The target was a DM13 domain-containing protein from Hyphomicrobiales, possibly a single domain of it: MDEEIVGRGSFVGASGHTMSGGFMIRQGSKEALLEVSSNFFFDGAPAPWWAFGRKDEFDRDTLFAKLEHETGAQRATIPASIRIADFDTVILWCRAADVLLGTGAIERV

The starting design was an 86-residue minibinder: NPSDMTEEEREEYMREVYELISEWIERMQRRQRAAAAAGQRRRARRGVLSMREIRALVYGWLRAVERRLPRSLWERLRRRLERALQ

Here is the predicted structure of the unmutated complex.
């Protein structure tokens, strides 16, 4: 009831990776939720983690959750310490190699 | 960057990178074998990479970590990963 969609978008791969599918961001009273749609696909990488950025610039301080599944619907809690309004992009980051895996531009709603 | 890590920290980083990438390689190879065992009816599955694609990704990651390792450690990592790709 107090949760609202504040952003949405679609993923694209980077650094030779394939990544696709939709997402939504729901803002709760404290924490928010990254909702990845059932059409999600990612071709895999070691230690993939969710984060935020501006355009393609990853913000390391925003690493917040490991990717749980390479395909399909899934959710990740966005901690309250991350001010989502400060960013325009959802990032998938490879913590093993320090490589950008994919991005999702955030369309505000 | 190299100036921020001790030699011991660099070796641990190299070991962690090797473990993560080699586990990923094994998982991808298992997917290839499973797809082959299922036959041609379901070839070109989502998330089943060719060995060429697997190698391309691994070498991309090797290039990405090169700036974080001295050449001798990077060469050791590269050789170990090349063996895992056999």
């Amino acid at each position: 009831m107090d949760e609202e969609i504040v952003g949405r978008g679609s993923f694209v791969g980077a650094s030779g990776h394939t990544m696709s599918g939709g997402f939504m961001i729901r803002q709760g009273s404290k924490e928010a939720l990254l909702e990845v749609s059932s059409n999600f696909f990612f071709d895999g990488a070691p230690a993939p983690w969710w984060a935020f950025g501006r355009k393609d610039e990853f913000d390391r301080d925003t690493l917040f959750a490991k990717l749980e599944h390479e395909t399909g619907a899934q959710r990740a809690t966005i901690p309250a310490s991350i001010r989502i309004a400060d960013f325009d992009t959802v990032i998938l980051w490879c913590r093993a190699a320090d490589v950008l895996l994919g991005t999702g531009a955030i369309e505000r709603v | 960057n190299p100036s921020d890590m001790t030699e011991e920290e660099r070796e641990e980083y190299m070991r962690e990178v090797y473990e993560l990438i080699s586990e990923w390689i094994e998982r991808m190879q298992r997917r290839q074998r499973a797809a082959a065992a299922a036959g041609q009816r379901r070839r070109a599955r989502r998330g089943v990479l060719s060995m060429r694609e697997i190698r391309a990704l691994v070498y991309g990651w090797l290039r990405a970590v090169e700036r974080r390792l001295p050449r001798s450690l990077w060469e050791r990592l590269r050789r170990r990963l090349e063996r895992a790709l056999q």

The site lay mostly on target loops and centred on two patches of small residues, G44-A45-P46 and A96-A97. From the binder's first helix, L20 rested on target A96, I21 on P46, and W24 across G44 to P46. From its second helix, W61 spanned both patches and target H17, while L57 met H17 and V65 met A97.

Around this largely nonpolar centre, binder R27 and R31 formed salt bridges with target E70, and binder R68 formed one with target D98 while sitting near the like-charged target R60. In a binder loop, R46 lay against target F41. All structures and binding changes described here were computed, and none was measured in the lab. Each step mutated the incumbent, the best design up to that point.

Relative to the starting design, R31P, R46Y and L49M made a poorer predicted binder. Position 31 lost its salt bridge to target E70 and position 46 its hold on target F41, although M49 settled against target D43. Proline also tends to disrupt helices, so the modest gain in the loop probably could not cover the losses.

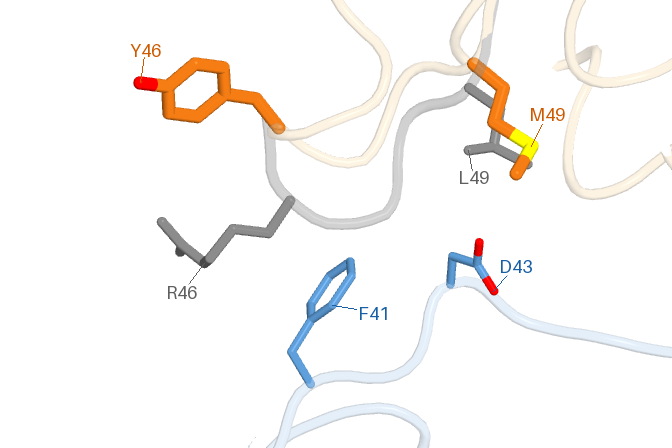
R46Y and L49M are shown near target F41 and D43, with old side chains in gray, new ones in orange and target residues in blue. Each close-up shows one of several predicted models, with close polar atoms joined by dashes; only those that persist from model to model count as bonds in the text.

The second step brought V17I, L20I and I21V, which hurt predicted binding. Along the first helix, I17 now packed against target A96, I20 reached P46 as well as A96, and V21 stayed on P46. These contacts did not explain the decline, though all three new residues were branched at the beta carbon, a shape that helices accommodate less readily than leucine.

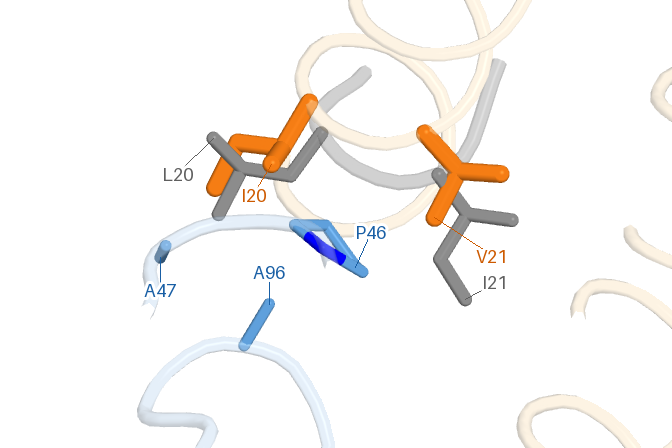
L20I and I21V are shown with target P46, A47 and A96.

As a variant of the incumbent, the design with Y13I, G47A, L57M and R68F was modelled as a much weaker binder. It could not be placed reliably on the target, so its new contacts were unknown. Binder Y13 and G47 had only grazed the surface, making the changes at L57, beside target H17, and R68, paired with target D98, plausible contributors.

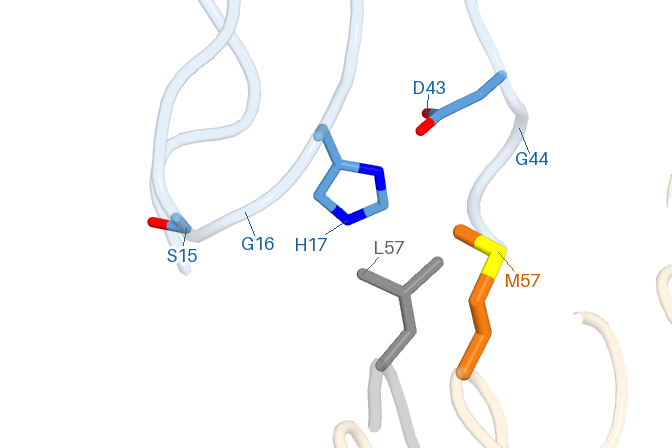
L57M is shown near target S15, G16, H17 and D43.

W24L, R27K, R31H and A64L appeared to leave predicted affinity far lower. No dependable binding arrangement emerged. Leucine removed the flat ring that had covered target G44 to P46, and histidine, being mostly uncharged, was a doubtful partner for target E70. Binder position 64 also gained bulk near target A97 and V99, so several causes were possible.

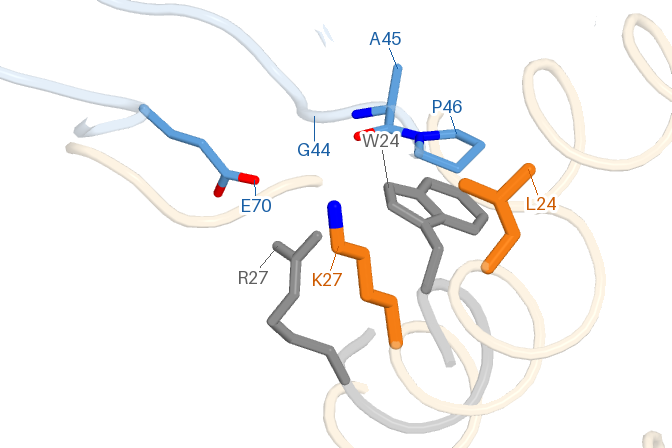
W24L and R27K are laid onto the earlier design's pose beside target G44, A45, P46 and E70.

For V17S, W24F, Q29R and W61L, binding was expected to fall sharply. The complex became uncertain. Both binder tryptophans over target A45 and P46 had shrunk at once, with no neighbouring interface residue enlarged, which may have left the centre underfilled. Binder Q29 had made no lasting target contact, but an indirect effect from it could not be excluded.

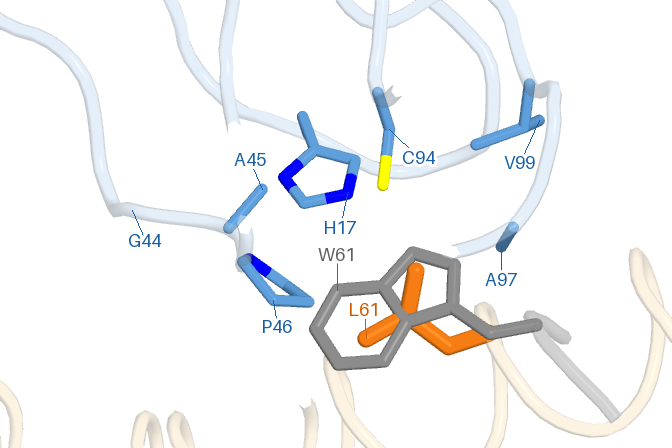
W61L is shown among target H17, A45, P46, C94, A97 and V99.

Next came Y13N, R46K, L49Y and V65Y, which hurt computed binding. The binder shifted on the site. Its Y65 hydrogen-bonded to target H17 and packed against A97 and V99, K46 hydrogen-bonded to target S20, N13 met target A96, and Y49 brushed target T18 and F41. Binder R68 also gained a hydrogen bond to the target D98 backbone. However, L57 left target H17 and W61 left target A97, suggesting that the new contacts came at the expense of more useful central packing.

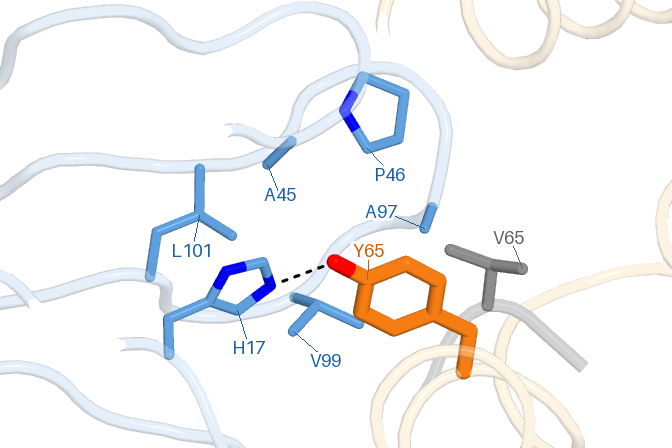
V65Y is shown near target H17, A97 and V99, with the old binder laid onto the new pose.

Compared with the incumbent, L20F, I21T, A64I and R67S gave a far poorer predicted binder. Its position on the target was unresolved. Threonine put a polar group where I21 had covered target P46, while positions 20 and 64 grew beside target A96 and A97, perhaps crowding them. Binder R67 had only skimmed target D98.

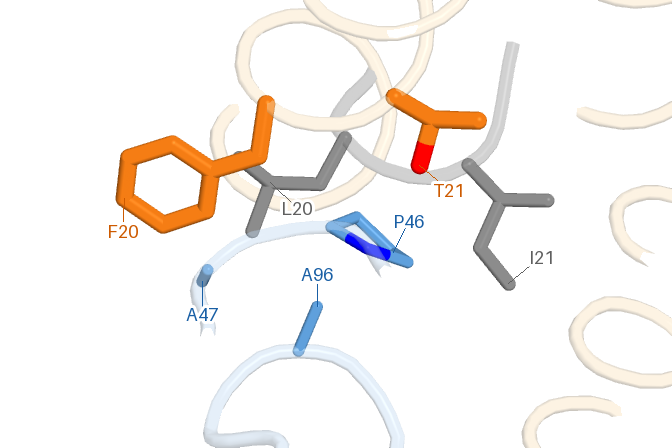
L20F and I21T are shown beside target P46, A47 and A96.

The variant carrying L20F, R31T, R46E and R68S was a much weaker binder in the prediction. It found no convincing placement. Three binder arginines had gone, including partners of target E70 and D98, and a negative charge had replaced the one beside target F41. Poorer charge matching was a reasonable explanation, though the larger residue at binder position 20 was again present.

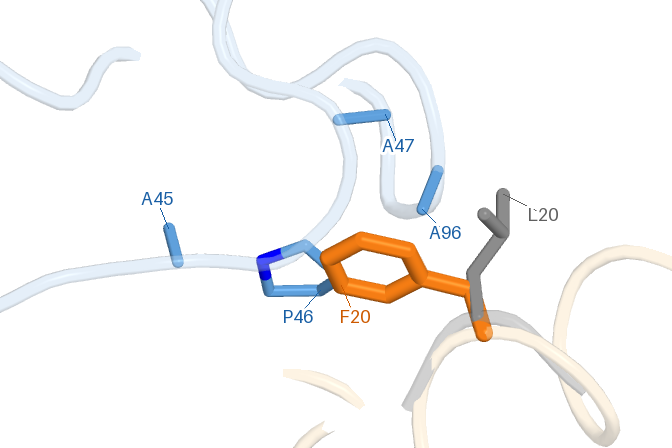
L20F is laid onto the earlier design's pose near target A45, P46, A47 and A96.

R27L, R31E and A64G seemed to leave modelled affinity much lower. There was no trustworthy complex to inspect, but both positive partners of target E70 had been removed, and E31 could have repelled it. Glycine at position 64 may also have loosened the binder's second helix.

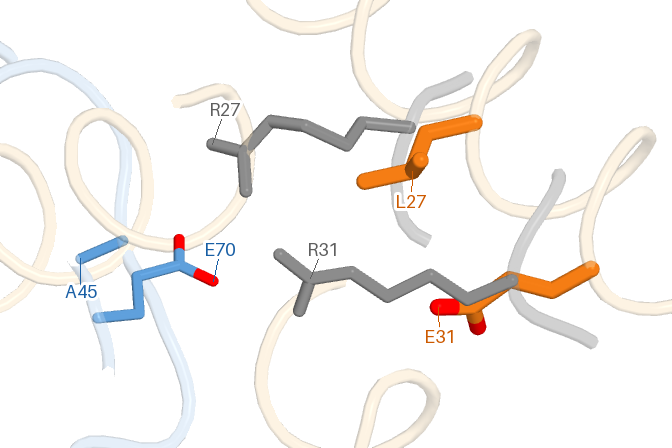
R27L and R31E are overlaid on the earlier design's pose with target A45 and E70.

With W61N, A64L, V65A and R68V, the model expected binding to drop steeply. The binder no longer had a well-defined seat. Small, polar asparagine was unlikely to replace W61 as a nonpolar bridge between target P46 and A97, and alanine at position 65 offered A97 less surface. The binder's charged partner for target D98 was removed too.

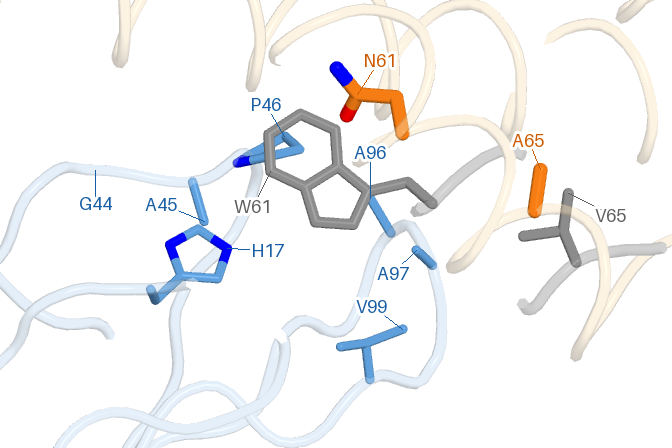
W61N and V65A are laid onto the earlier design's pose near target H17, P46, A97 and V99.

The following step combined Y13V, W24M and L57H, and it badly hurt predicted binding. No reliable contacts could be assigned. Flexible methionine may have covered target G44 to P46 less well than a ring, since glycine exposes flat backbone that suits an aromatic face. Histidine also made binder position 57 more polar beside target H17.

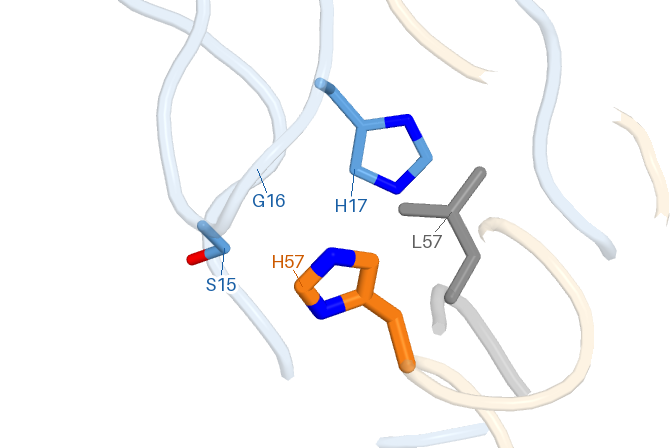
L57H is overlaid on the earlier design's pose beside target S15, G16 and H17.

Against the incumbent, W24F, R31G and R68Y made a far poorer binder by computation. How it would sit remained unclear. Position 24 stayed aromatic, but the binder gave up salt bridges to target E70 and D98 together and took a glycine into its first helix, any of which might have contributed.

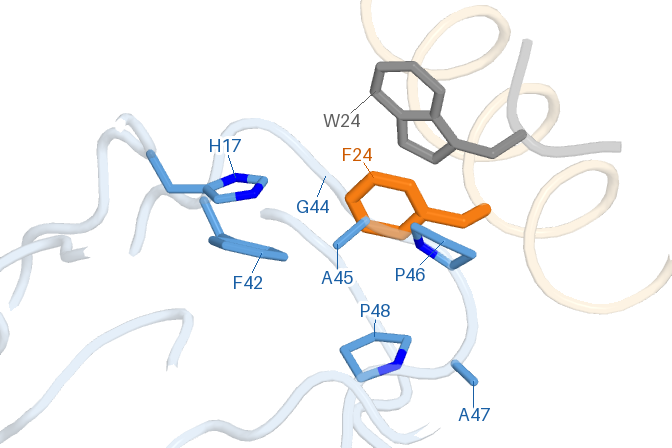
W24F is laid onto the earlier design's pose near target H17, G44, A45 and P46.

The V17T, W24Y, L57E and R68E variant was predicted to be a much weaker binder. It had no settled orientation on the target. Glutamate at position 68 would have faced the like charge of target D98, while glutamate at 57 put a strongly hydrated group where leucine had packed against target H17. The effects of T17 and Y24 in the binder could not be separated from these.

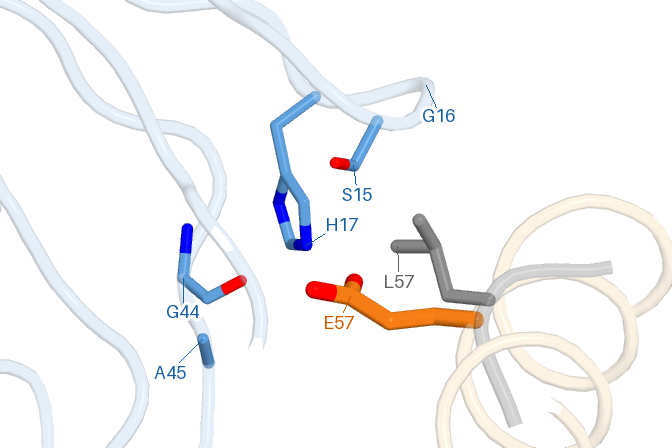
L57E is overlaid on the earlier design's pose near target G16, H17, G44 and A45.

V17S, W24F and R27K appeared to leave predicted affinity higher. Binder S17 still grazed target A96, F24 covered G44 and A45 without the former contact to P46, and K27 kept the salt bridge to E70. The contacts offered no clear reason for the gain, but both the ring and the charge had been conserved. V17S and W24F had also appeared in a variant that fared badly, a reminder that a group's result need not apply to each member. All three mutations were carried forward in the new incumbent.

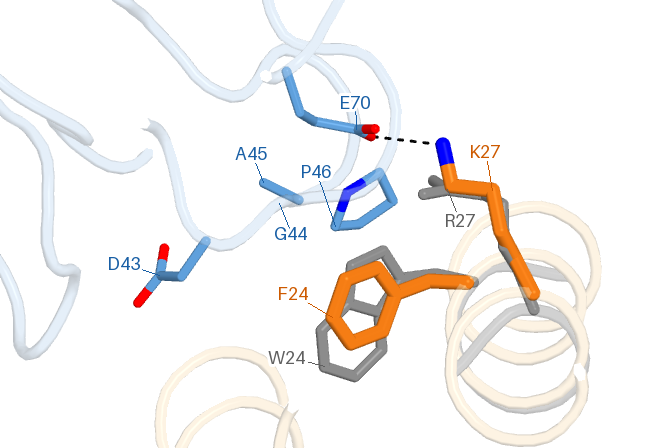
W24F and R27K are shown with target D43, G44, A45, P46 and E70.

For Y13H, R46N, L49Y and R68M, binding was expected to fall far below that of the new incumbent. The predicted placement was unreliable. Shortening binder R46 may have cost its packing against target F41, methionine could not form a salt bridge with D98, and Y13 had been lightly touching target A96 to D98.

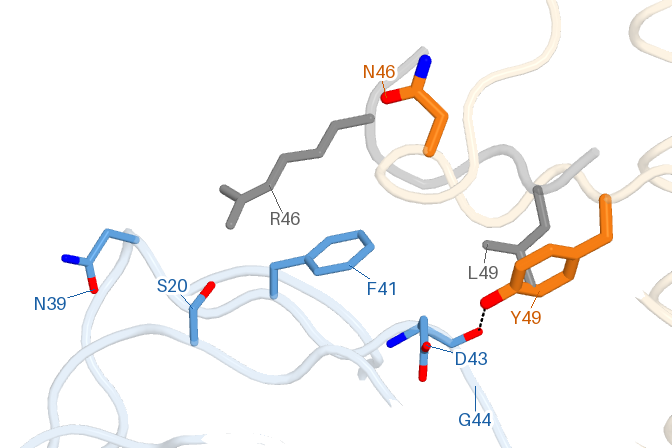
R46N and L49Y are shown near target S20, N39, F41 and D43.

Then came L20A, I21F, W61L and R68I, which helped predicted binding. Bulk moved along the first helix, with the small A20 meeting target P46 and F21 covering both P46 and A96. Binder L61 gave up tryptophan's hydrogen bond and packing with target H17, but kept A45, P46 and A97 and added C94 and V99. Binder I68 packed against target D98, losing the salt bridge but also the close approach to the positive target R60.

All four mutations joined the incumbent. It now held V17S, W24F and W61L, which had fared badly together in the fifth step. Perhaps F21 filled space left by the tryptophans, although the absence of Q29R or the other differences could equally have mattered.

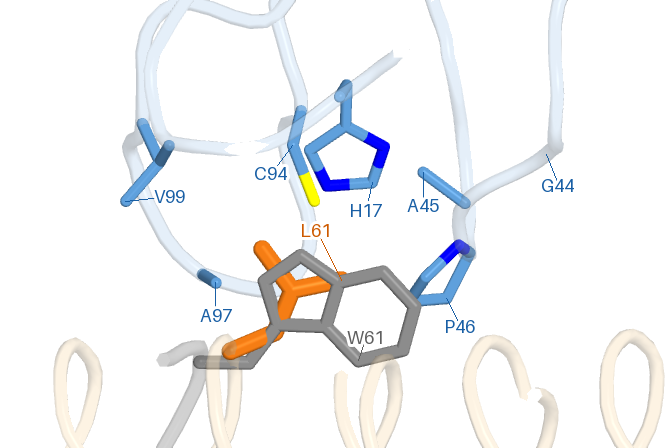
W61L is shown with target H17, A45, P46, C94, A97 and V99.

Relative to that incumbent, S22A, L73R and L81A made a much poorer predicted binder. None of these positions held a steady target contact before or after, yet binder L61 lost its contact with target C94. The two leucines belonged to the binder's third helix and may have supported the fold that positioned the binding helices.

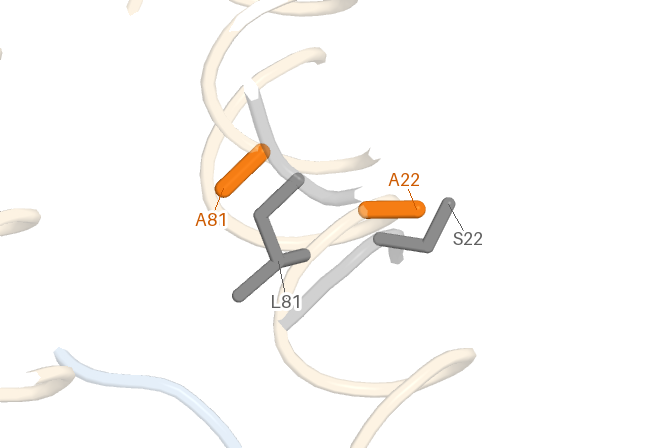
S22A and L81A are shown with no target residue close enough to be drawn.

As a variant of the incumbent, the design with P2L, A20D, M28Q and L61Y was computed to bind far more weakly. No credible complex resulted. Aspartate brought a charge to where A20 had touched the nonpolar target P46, and tyrosine may have fitted poorly where L61 had nestled against target C94, A97 and V99. Binder P2 and M28 had made little or no target contact.

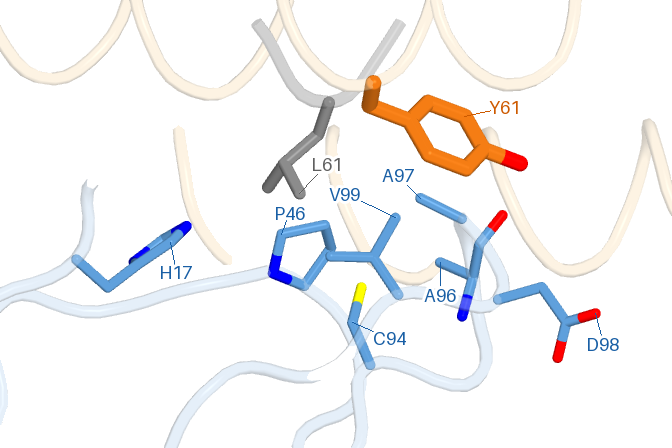
L61Y is laid onto the earlier design's pose among target H17, P46, C94, A97 and V99.

For F24N, R46Q, L57F and L61T, the model expected a large fall in binding. The binder's location was again uncertain. Its F24 and L61, which had shared target A45 and P46, both became smaller and more polar, probably weakening the centre. The other mutations altered binder R46, on target F41, and L57, which by then rested on target D43.

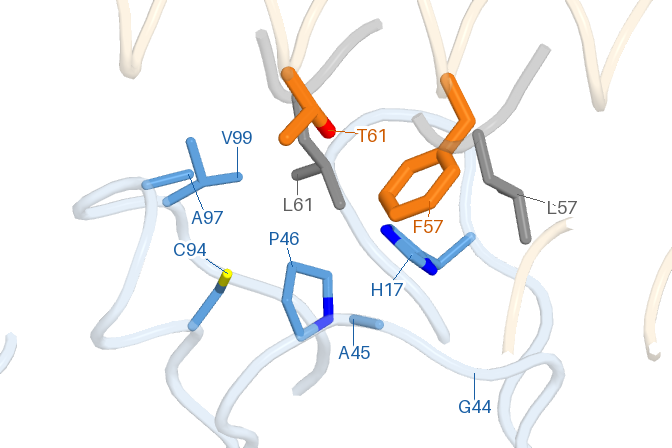
L61T and L57F are shown near target H17, A45, P46, C94 and V99.

The best design overall came from the sixteenth step and carried V17S, L20A, I21F, W24F, R27K, W61L and R68I. It was predicted to bind far better than the start, with a confidently modelled interface.

Its sequence was: NPSDMTEEEREEYMRESYEAFSEFIEKMQRRQRAAAAAGQRRRARRGVLSMREIRALVYGLLRAVERILPRSLWERLRRRLERALQ

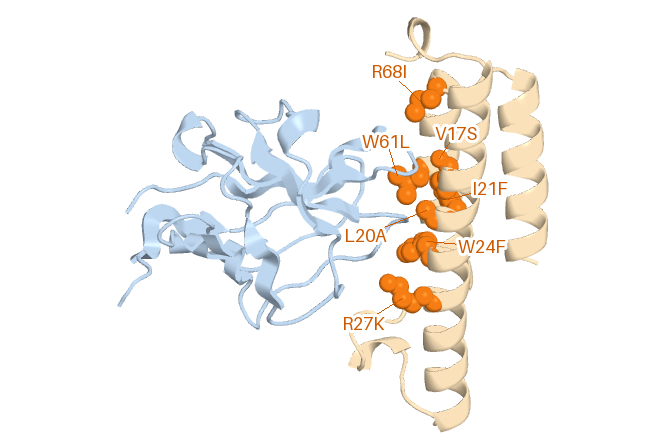
The final complex is shown with the target in pale blue, the binder in pale orange and the side chains that differ from the start as orange spheres.

The predictions favored a closely fitted nonpolar centre. In the binder, that meant an aromatic ring at 24 over target G44 to P46, a small residue at 20 beside phenylalanine at 21 over target P46 and A96, and leucine at 61 reaching from target A45 and P46 to C94, A97 and V99. Binder V65, I68, L57 and R46 extended the packing to target A97, D98, D43 and F41, respectively. These preferences came from groups of mutations, so they are best read as a combination.

At the rim, the favored design kept positive side chains at binder positions 27 and 31 for target E70, paired binder E23 with target K66, and used binder Y13 and S17 to hydrogen-bond to the backbone of target A96. The predictions disfavored combinations that put small polar residues at binder positions 21, 24 or 61, removed the ring at 24, introduced acids at 20, 31, 46, 57 or 68, stripped away the partners of target E70, or replaced the leucines at 73 and 81 in the third helix.